Side-chain changes in a minibinder against HesB

The starting design is an 86-residue minibinder that lays its fourth strand alongside a strand of the Fe-S cluster assembly protein HesB from Streptosporangiaceae, with its helix against a neighbouring target loop. All structures and effects on binding are computed estimates, presumably reasonable, but not measurements.

Target sequence: MLTLTDNAVAAIRDLMVGEDVPADAGLRIAPKEDQAGTLEVSLASTPFEGDQVVEKEDVRVFVAQDAVQVLDDKSLDAQPGTPGHPTFRLNRRA

Starting design: MREFELSSDGIIVFAYLYKVEPDDDDNVIIFKKIRIARKNDDGSISYRTRVTFYFPTDGSVDPDELYDKLFEEMVEEAERLIKELQ

The predicted pose of the binder on its target:
Amino acid sequence: MLTLTDNAVAAIRDLMVGEDVPADAGLRIAPKEDQAGTLEVSLASTPFEGDQVVEKEDVRVFVAQDAVQVLDDKSLDAQPGTPGHPTFRLNRRA
Amino acid sequence: MREFELSSDGIIVFAYLYKVEPDDDDNVIIFKKIRIARKNDDGSISYRTRVTFYFPTDGSVDPDELYDKLFEEMVEEAERLIKELQ
């Protein structure tokens, strides 16, 4: 299962503050349509049916079914940056 | 970095696409940001921001080719947005 670092939680929280999103919103990760081997990450107001929901503190990440296995050994991290410009990273978890 | 701006009838769409190579492995990330600013009748400015990140997950994806494809898609997206808001 994908894990979230404390930095990622802070970065997602900052994105949520900067947007007008509902309380159930989260960061959604899914394969990019028309581009094999690429994941697309964006804000979603609610999970899609069948999404895996990963929750840490007050933030949620929705993982599309066909991305679950690719992310099973991954950690979502982030670096602090200018507000509204978080730099996310996917790191392999040992 | 690639960026552009479109404007029409008090609407400005700022768009930029940024490729980050943080490590020497498969952590290349492409960051897309589209910001829409609209001047309201009372002189205030409303804006929305759309942020998307793209992660190549295997070695079959050329990050430079992906970057070029994403830029073309971003131009089309910005053109659609400015038309829809007019």

Binder Phe53, Phe55 and Thr57 pair backbone to backbone with target Val41, Leu39 and Gly37. Below, changed residues belong to the binder and their contact partners to the target. Each step modifies the reference, meaning the best design so far.

1. Tyr16His, Ile29Tyr and Thr49Asn replace residues that hydrogen-bond to His85, rest on Arg89 and graze Glu19, respectively. Where these changes are made, predicted affinity is preserved, and the reference stays. His16 loses steady contact, while Tyr29 bonds to the Pro86 and Phe88 backbones, so loss and gain may cancel.

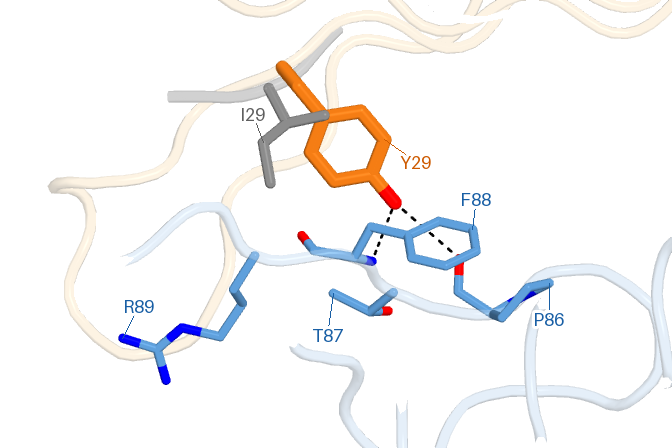
Ile29Tyr beside target Pro86, Thr87, Phe88 and Arg89, with the old side chain gray, the new orange and target residues blue. In every panel, a dashed line is a polar contact in that particular model; the discussion ignores those that don't recur across predictions.

2. Arg50Lys and Phe53Tyr alter an arginine without a steady partner and a ring lying against Val41, Pro86 and Phe88. Versus the reference, this variant is predicted to be the stronger binder, and both changes are carried forward. Lys50 hydrogen-bonds to the Leu43 backbone and Tyr53 to the Pro86 backbone; either bond could help secure the paired strand.

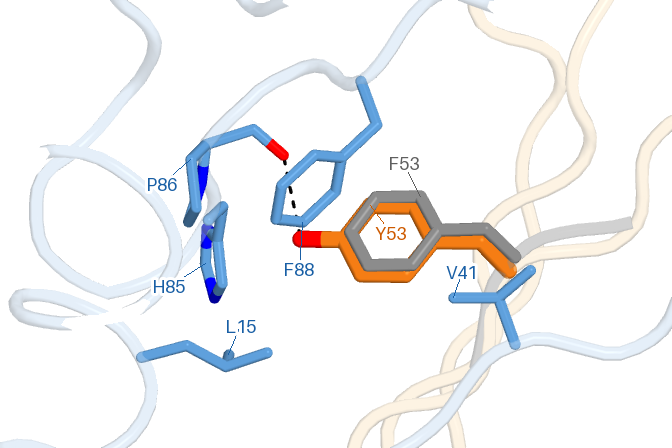
Phe53Tyr among target Leu15, Val41, Pro86 and Phe88.

3. Thr52Val and Val61Thr act where Thr52 meets Glu40 and Ser42, and Val61 meets Gly37. The computed consequence is that binding worsens. Val52 keeps its neighbours and Thr61 bonds to the Ala36 backbone, but binder Val51 loses Leu15 and Glu19. The polar surroundings of position 52 may suit threonine better.

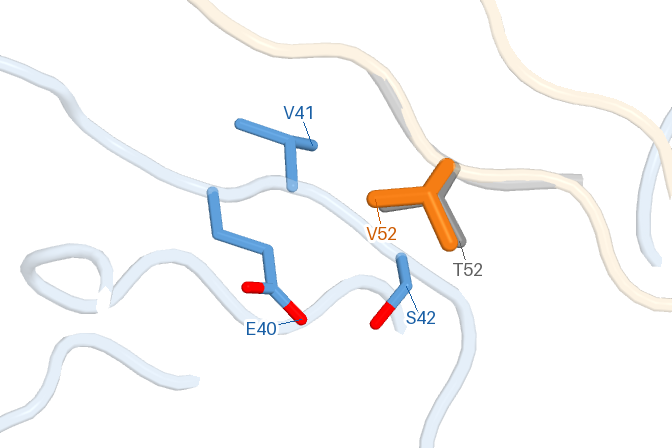
Thr52Val beside target Glu40, Val41 and Ser42.

4. Asp58Ser and Lys69Arg replace an aspartate grazing Gly37 and a lysine bonded to Gln35 and the Asp34 backbone. The prediction for this variant: it binds about the same, and is not kept. Ser58 gains a backbone bond with Gly37, perhaps compensating for Arg69 holding only Gln35.

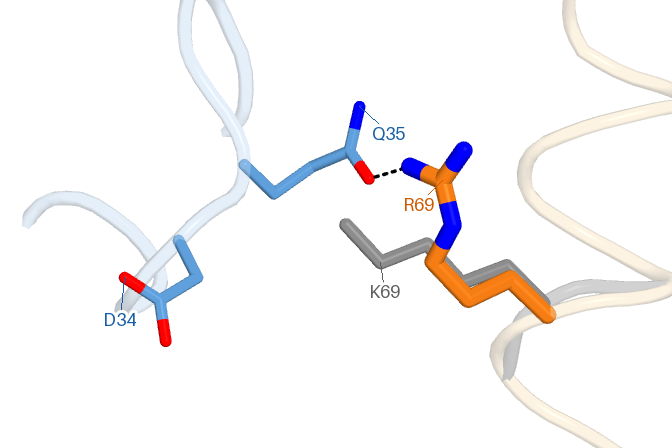
Lys69Arg beside target Asp34 and Gln35.

5. Thr52Ser, Phe55Tyr and Leu70Val come together. Thr52 touches Glu40 and Ser42, Phe55 nestles among Val41, Phe88, Arg89 and Leu90, and Leu70 leans on Lys32. With these changes, modelled affinity falls. Ser52 bonds to Glu40 and Tyr55 to the Phe88 backbone, but Tyr55 leaves Arg89 and Leu90, and Val70 scarcely reaches Lys32. The added hydrogen bonds apparently do not repay the lost packing.

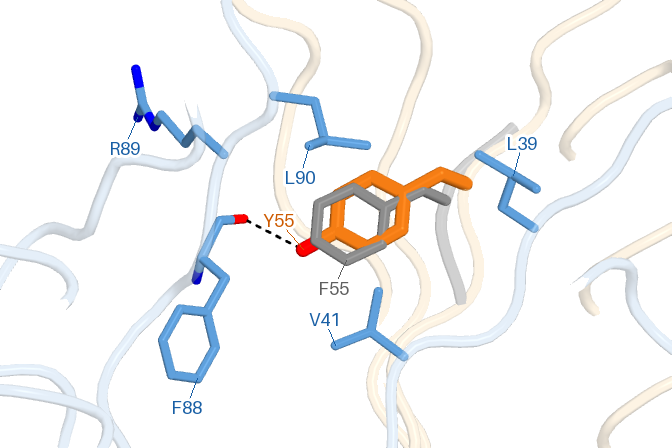
Phe55Tyr among target Val41, Phe88, Arg89 and Leu90.

6. Lys50Leu, Leu70Phe and Glu73Asp involve, respectively, the bond to Leu43, packing against Lys32 and a salt bridge to Lys32. Versus the reference, the variant is expected to be much weaker. Phe70 adds Gln35 and Thr38, but Leu50 disengages, and Asp73 loses the bridge and sits near Asp34. Lost polar contacts and like-charge repulsion are plausible causes.

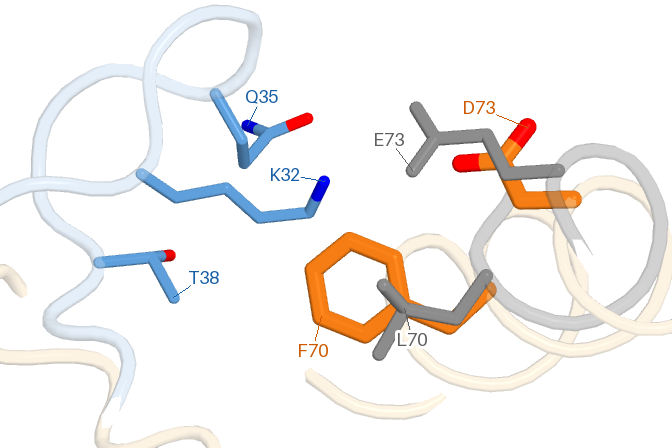
Leu70Phe and Glu73Asp near target Lys32, Gln35 and Thr38.

7. Phe55Lys, Leu66Met and Glu73Arg replace the ring beside Val41 and Phe88, a leucine against Gln35 and the partner of Lys32. The modelled consequence is that binding worsens sharply. The binder cannot be placed reliably, so its new contacts are unknown. A charge in a largely hydrophobic pocket and an arginine facing Lys32 could both be responsible.

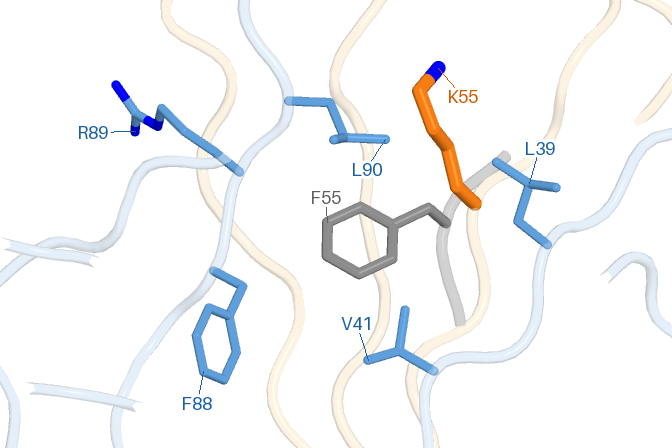
Phe55Lys with target Leu39, Val41, Phe88 and Leu90.

8. Tyr53Phe, Val61Ile and Lys69Glu alter the residues contacting the Pro86 backbone, Gly37, and Asp34 and Gln35, respectively. For this variant, the prediction is poorer binding. Ile61 still meets Gly37, but Phe53 lacks the hydroxyl for Pro86, and Glu69 only brushes Gln35. The missing hydrogen bonds probably contribute.

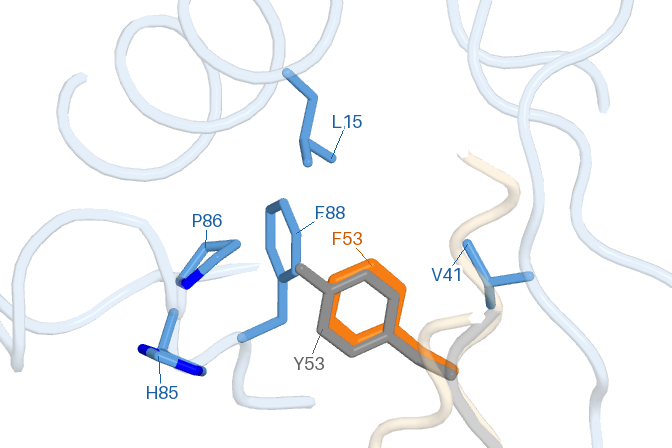
Tyr53Phe among target Leu15, Val41, Pro86 and Phe88.

9. Thr52Ser, Phe55Val and Leu66Asn change the neighbour of Glu40 and Ser42, the pocket ring and the leucine on Gln35. Where they are made, predicted affinity drops steeply. Ser52 and Asn66 hydrogen-bond to Glu40 and Gln35. Val55 keeps its backbone pairing but none of the pocket packing, suggesting that valine is too short.

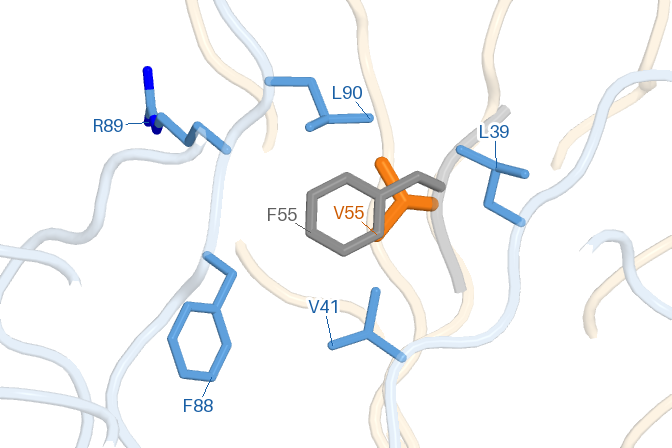
Phe55Val with target Val41, Phe88, Arg89 and Leu90.

10. Lys50Arg, Tyr53Trp and Thr57Ile replace side chains bonded to the backbones of Leu43, Pro86 and Gly37. Versus the reference, this is computed to be about as good a binder, and is not adopted. Arg50 loses Leu43, but Trp53 preserves the Pro86 bond, presumably through its ring NH. Added packing by Trp53 on Leu15 and Ile57 on Val70 may offset the losses.

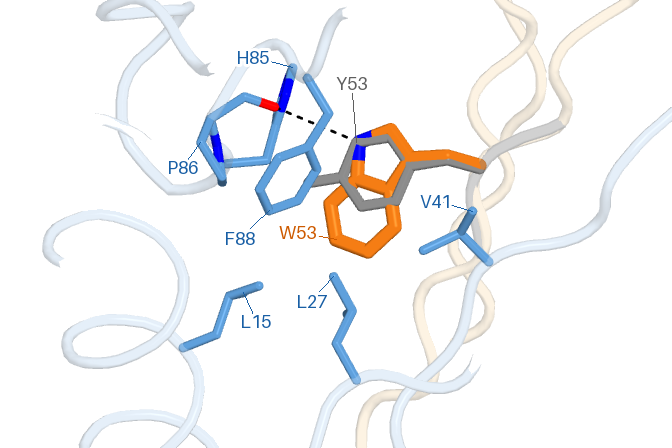
Tyr53Trp among target Leu15, Leu27, Val41, Pro86 and Phe88.

11. Phe31Gln, Val61Tyr and Leu66Asp replace nonpolar residues resting on His85, Gly37 and Gln35. In consequence, predicted binding worsens. Gln31 and Tyr61 make only glancing contacts, and although Asp66 stays against Gln35, binder Lys69 loses its bond there. Looser contact around the interface rim may explain the result.

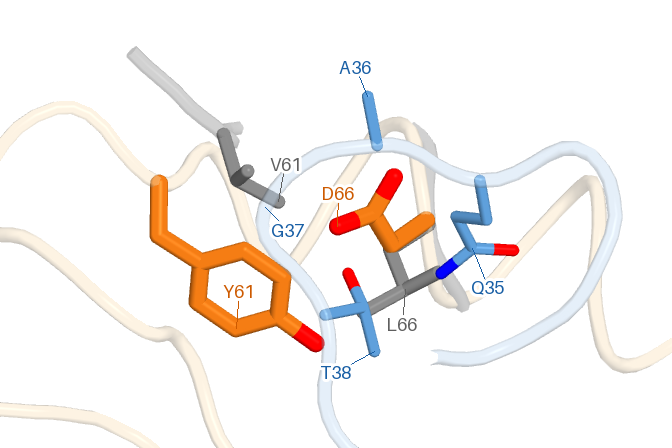
Val61Tyr and Leu66Asp along target Gln35, Ala36, Gly37 and Thr38.

12. Asp23Met, Phe31Tyr and Tyr54His alter a residue without steady contact, the ring on His85 and a ring spanning Lys32, Thr38 and Glu40. The modelled result: the variant binds less well. Met23 remains free, while Tyr31 and His54 add bonds to His85 and Glu40. Binder Val51 loses its Glu19 bond, but the contacts offer no clear explanation.

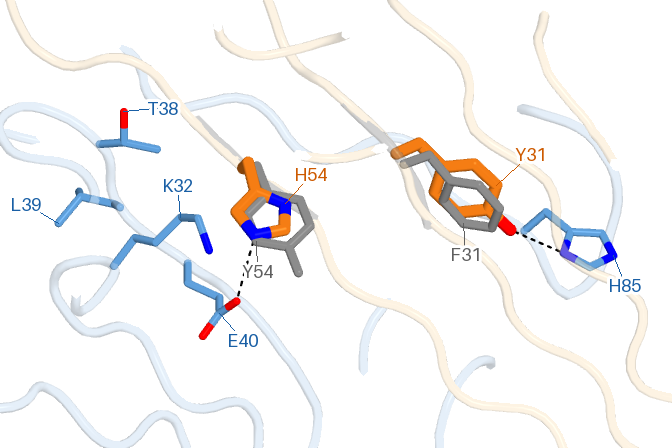
Tyr54His and Phe31Tyr with target Lys32, Thr38, Glu40 and His85.

13. Thr52Phe, Tyr54Phe and Val61Glu replace the strand residues touching Glu40 and the valine on Gly37. With these changes, expected affinity falls a long way. Both phenylalanines keep the earlier partners, and Glu61 bonds to Gln35 and Thr38. Elsewhere, binder Val51 loses Leu15 and Glu19, and binder Lys69 and Glu73 approach Asp34. The interface may shift to accommodate Phe52, though the size of the loss is unexplained.

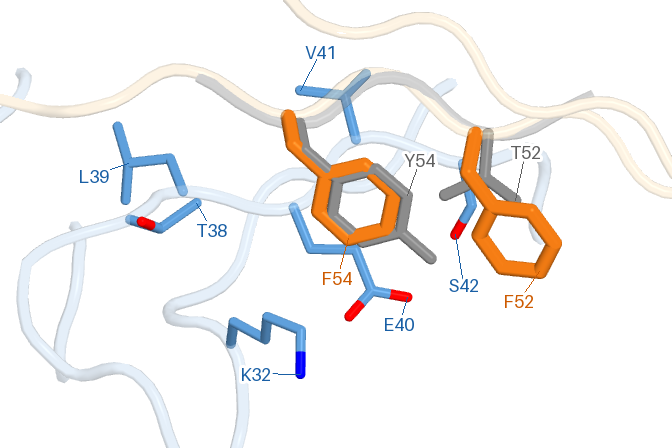
Tyr54Phe and Thr52Phe beside target Lys32, Thr38, Glu40 and Ser42.

14. Asp9Gly, Val51Thr and Phe55Leu change a loop residue without steady contact, a valine touching Leu15 with its backbone bonded to Glu19, and the pocket ring. Versus the reference, the variant is predicted to bind more strongly, and all three changes are carried forward. Gly9 stays unengaged, Thr51 trades Leu15 packing for another bond to Glu19, and Leu55 retains the pocket contacts. The added bond or leucine's fit may help, but neither is tested alone.

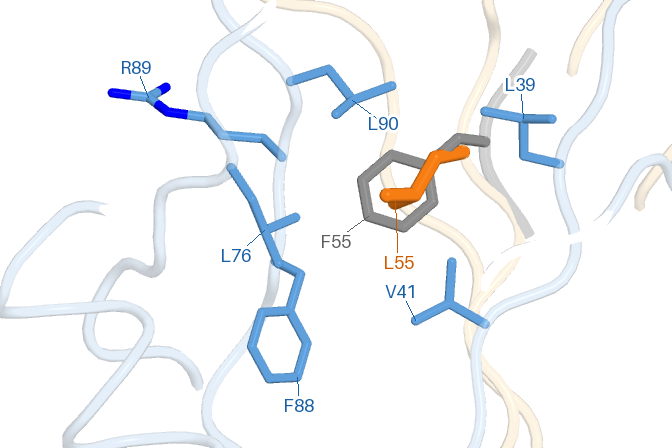
Phe55Leu among target Val41, Leu76, Phe88, Arg89 and Leu90.

15. Asp26Glu, Tyr54Leu and Lys69Gln replace an aspartate grazing Arg89, the ring across Lys32, Thr38 and Glu40, and the lysine holding Asp34 and Gln35. The computed consequence is weaker binding. Glu26 and Leu54 keep the same neighbours, while Gln69 holds only Gln35. The lost Asp34 bond or a smaller surface at position 54 may be the cause.

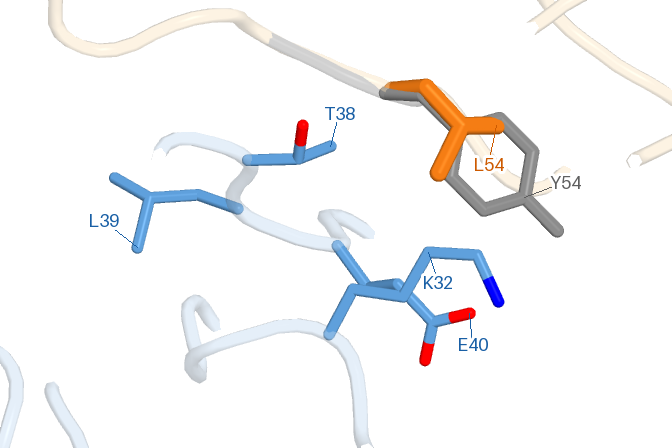
Tyr54Leu beside target Lys32, Thr38, Leu39 and Glu40.

16. Tyr53Phe, Tyr54Phe and Glu73Asp trim side chains that reach Pro86, Thr38 and Lys32, respectively. The prediction here: the variant binds worse. Asp73 keeps the salt bridge, but Phe53 loses the Pro86 bond, Phe54 leaves Thr38, and binder Lys69 releases Asp34 and Gln35. As in step 8, the missing hydroxyl at position 53 plausibly contributes.

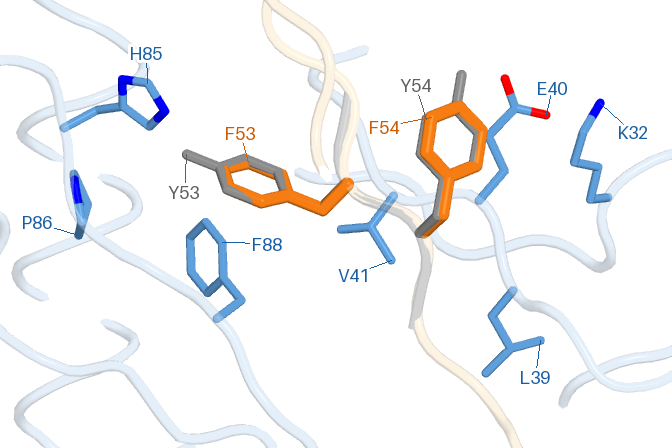
Tyr53Phe and Tyr54Phe with target Lys32, Glu40, Val41, Pro86 and Phe88.

17. Asn27Gln and Thr57Ile alter an unengaged loop residue and a threonine touching Gly37, Leu39 and Val70. Where they are made, modelled affinity is preserved, and the reference stays. Gln27 skims Arg89 and Leu90. Ile57 keeps the backbone pairing and packing, suggesting that threonine's side-chain bond to Gly37 is dispensable.

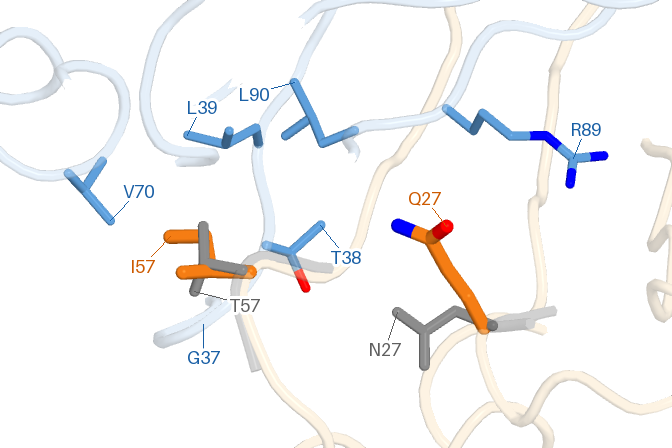
Thr57Ile and Asn27Gln with target Gly37, Leu39, Val70, Arg89 and Leu90.

The best design comes from step 14 and carries Asp9Gly, Arg50Lys, Val51Thr, Phe53Tyr and Phe55Leu. Its interface is modelled with confidence, and its predicted binding is far better than that of the starting design.

Final design: MREFELSSGGIIVFAYLYKVEPDDDDNVIIFKKIRIARKNDDGSISYRTKTTYYLPTDGSVDPDELYDKLFEEMVEEAERLIKELQ

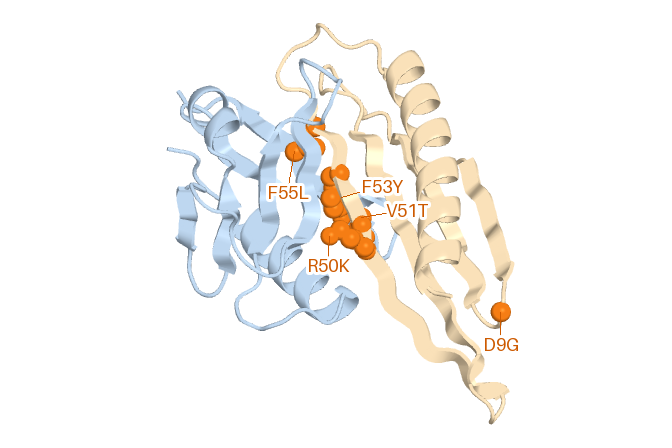
The final complex, with the target pale blue, the binder pale orange and side chains that differ from the start as orange spheres.

The predictions favor a binder whose residues 50 to 57 run along the target strand, pairing with Gly37, Leu39 and Val41. Because changes come in groups, preferences at single positions are inferences. Binder position 55 appears to need a hydrophobic side chain that reaches Phe88 and Leu90, either leucine or phenylalanine. Position 53 suits an aromatic hydrogen-bond donor for the Pro86 backbone, either tyrosine or tryptophan. Binder Lys50, Thr51, Thr52 and Tyr54 are favored against the polar surface, while position 57 tolerates threonine or isoleucine. On the binder helix, Lys69 and Glu73 complement the target loop from Lys32 to Gln35.

The predictions disfavor short, charged or hydroxyl-bearing residues at 55, replacement of Thr52 or Tyr54, and shortening Glu73 or reversing its charge. They also argue against giving up pocket packing to gain hydrogen bonds elsewhere.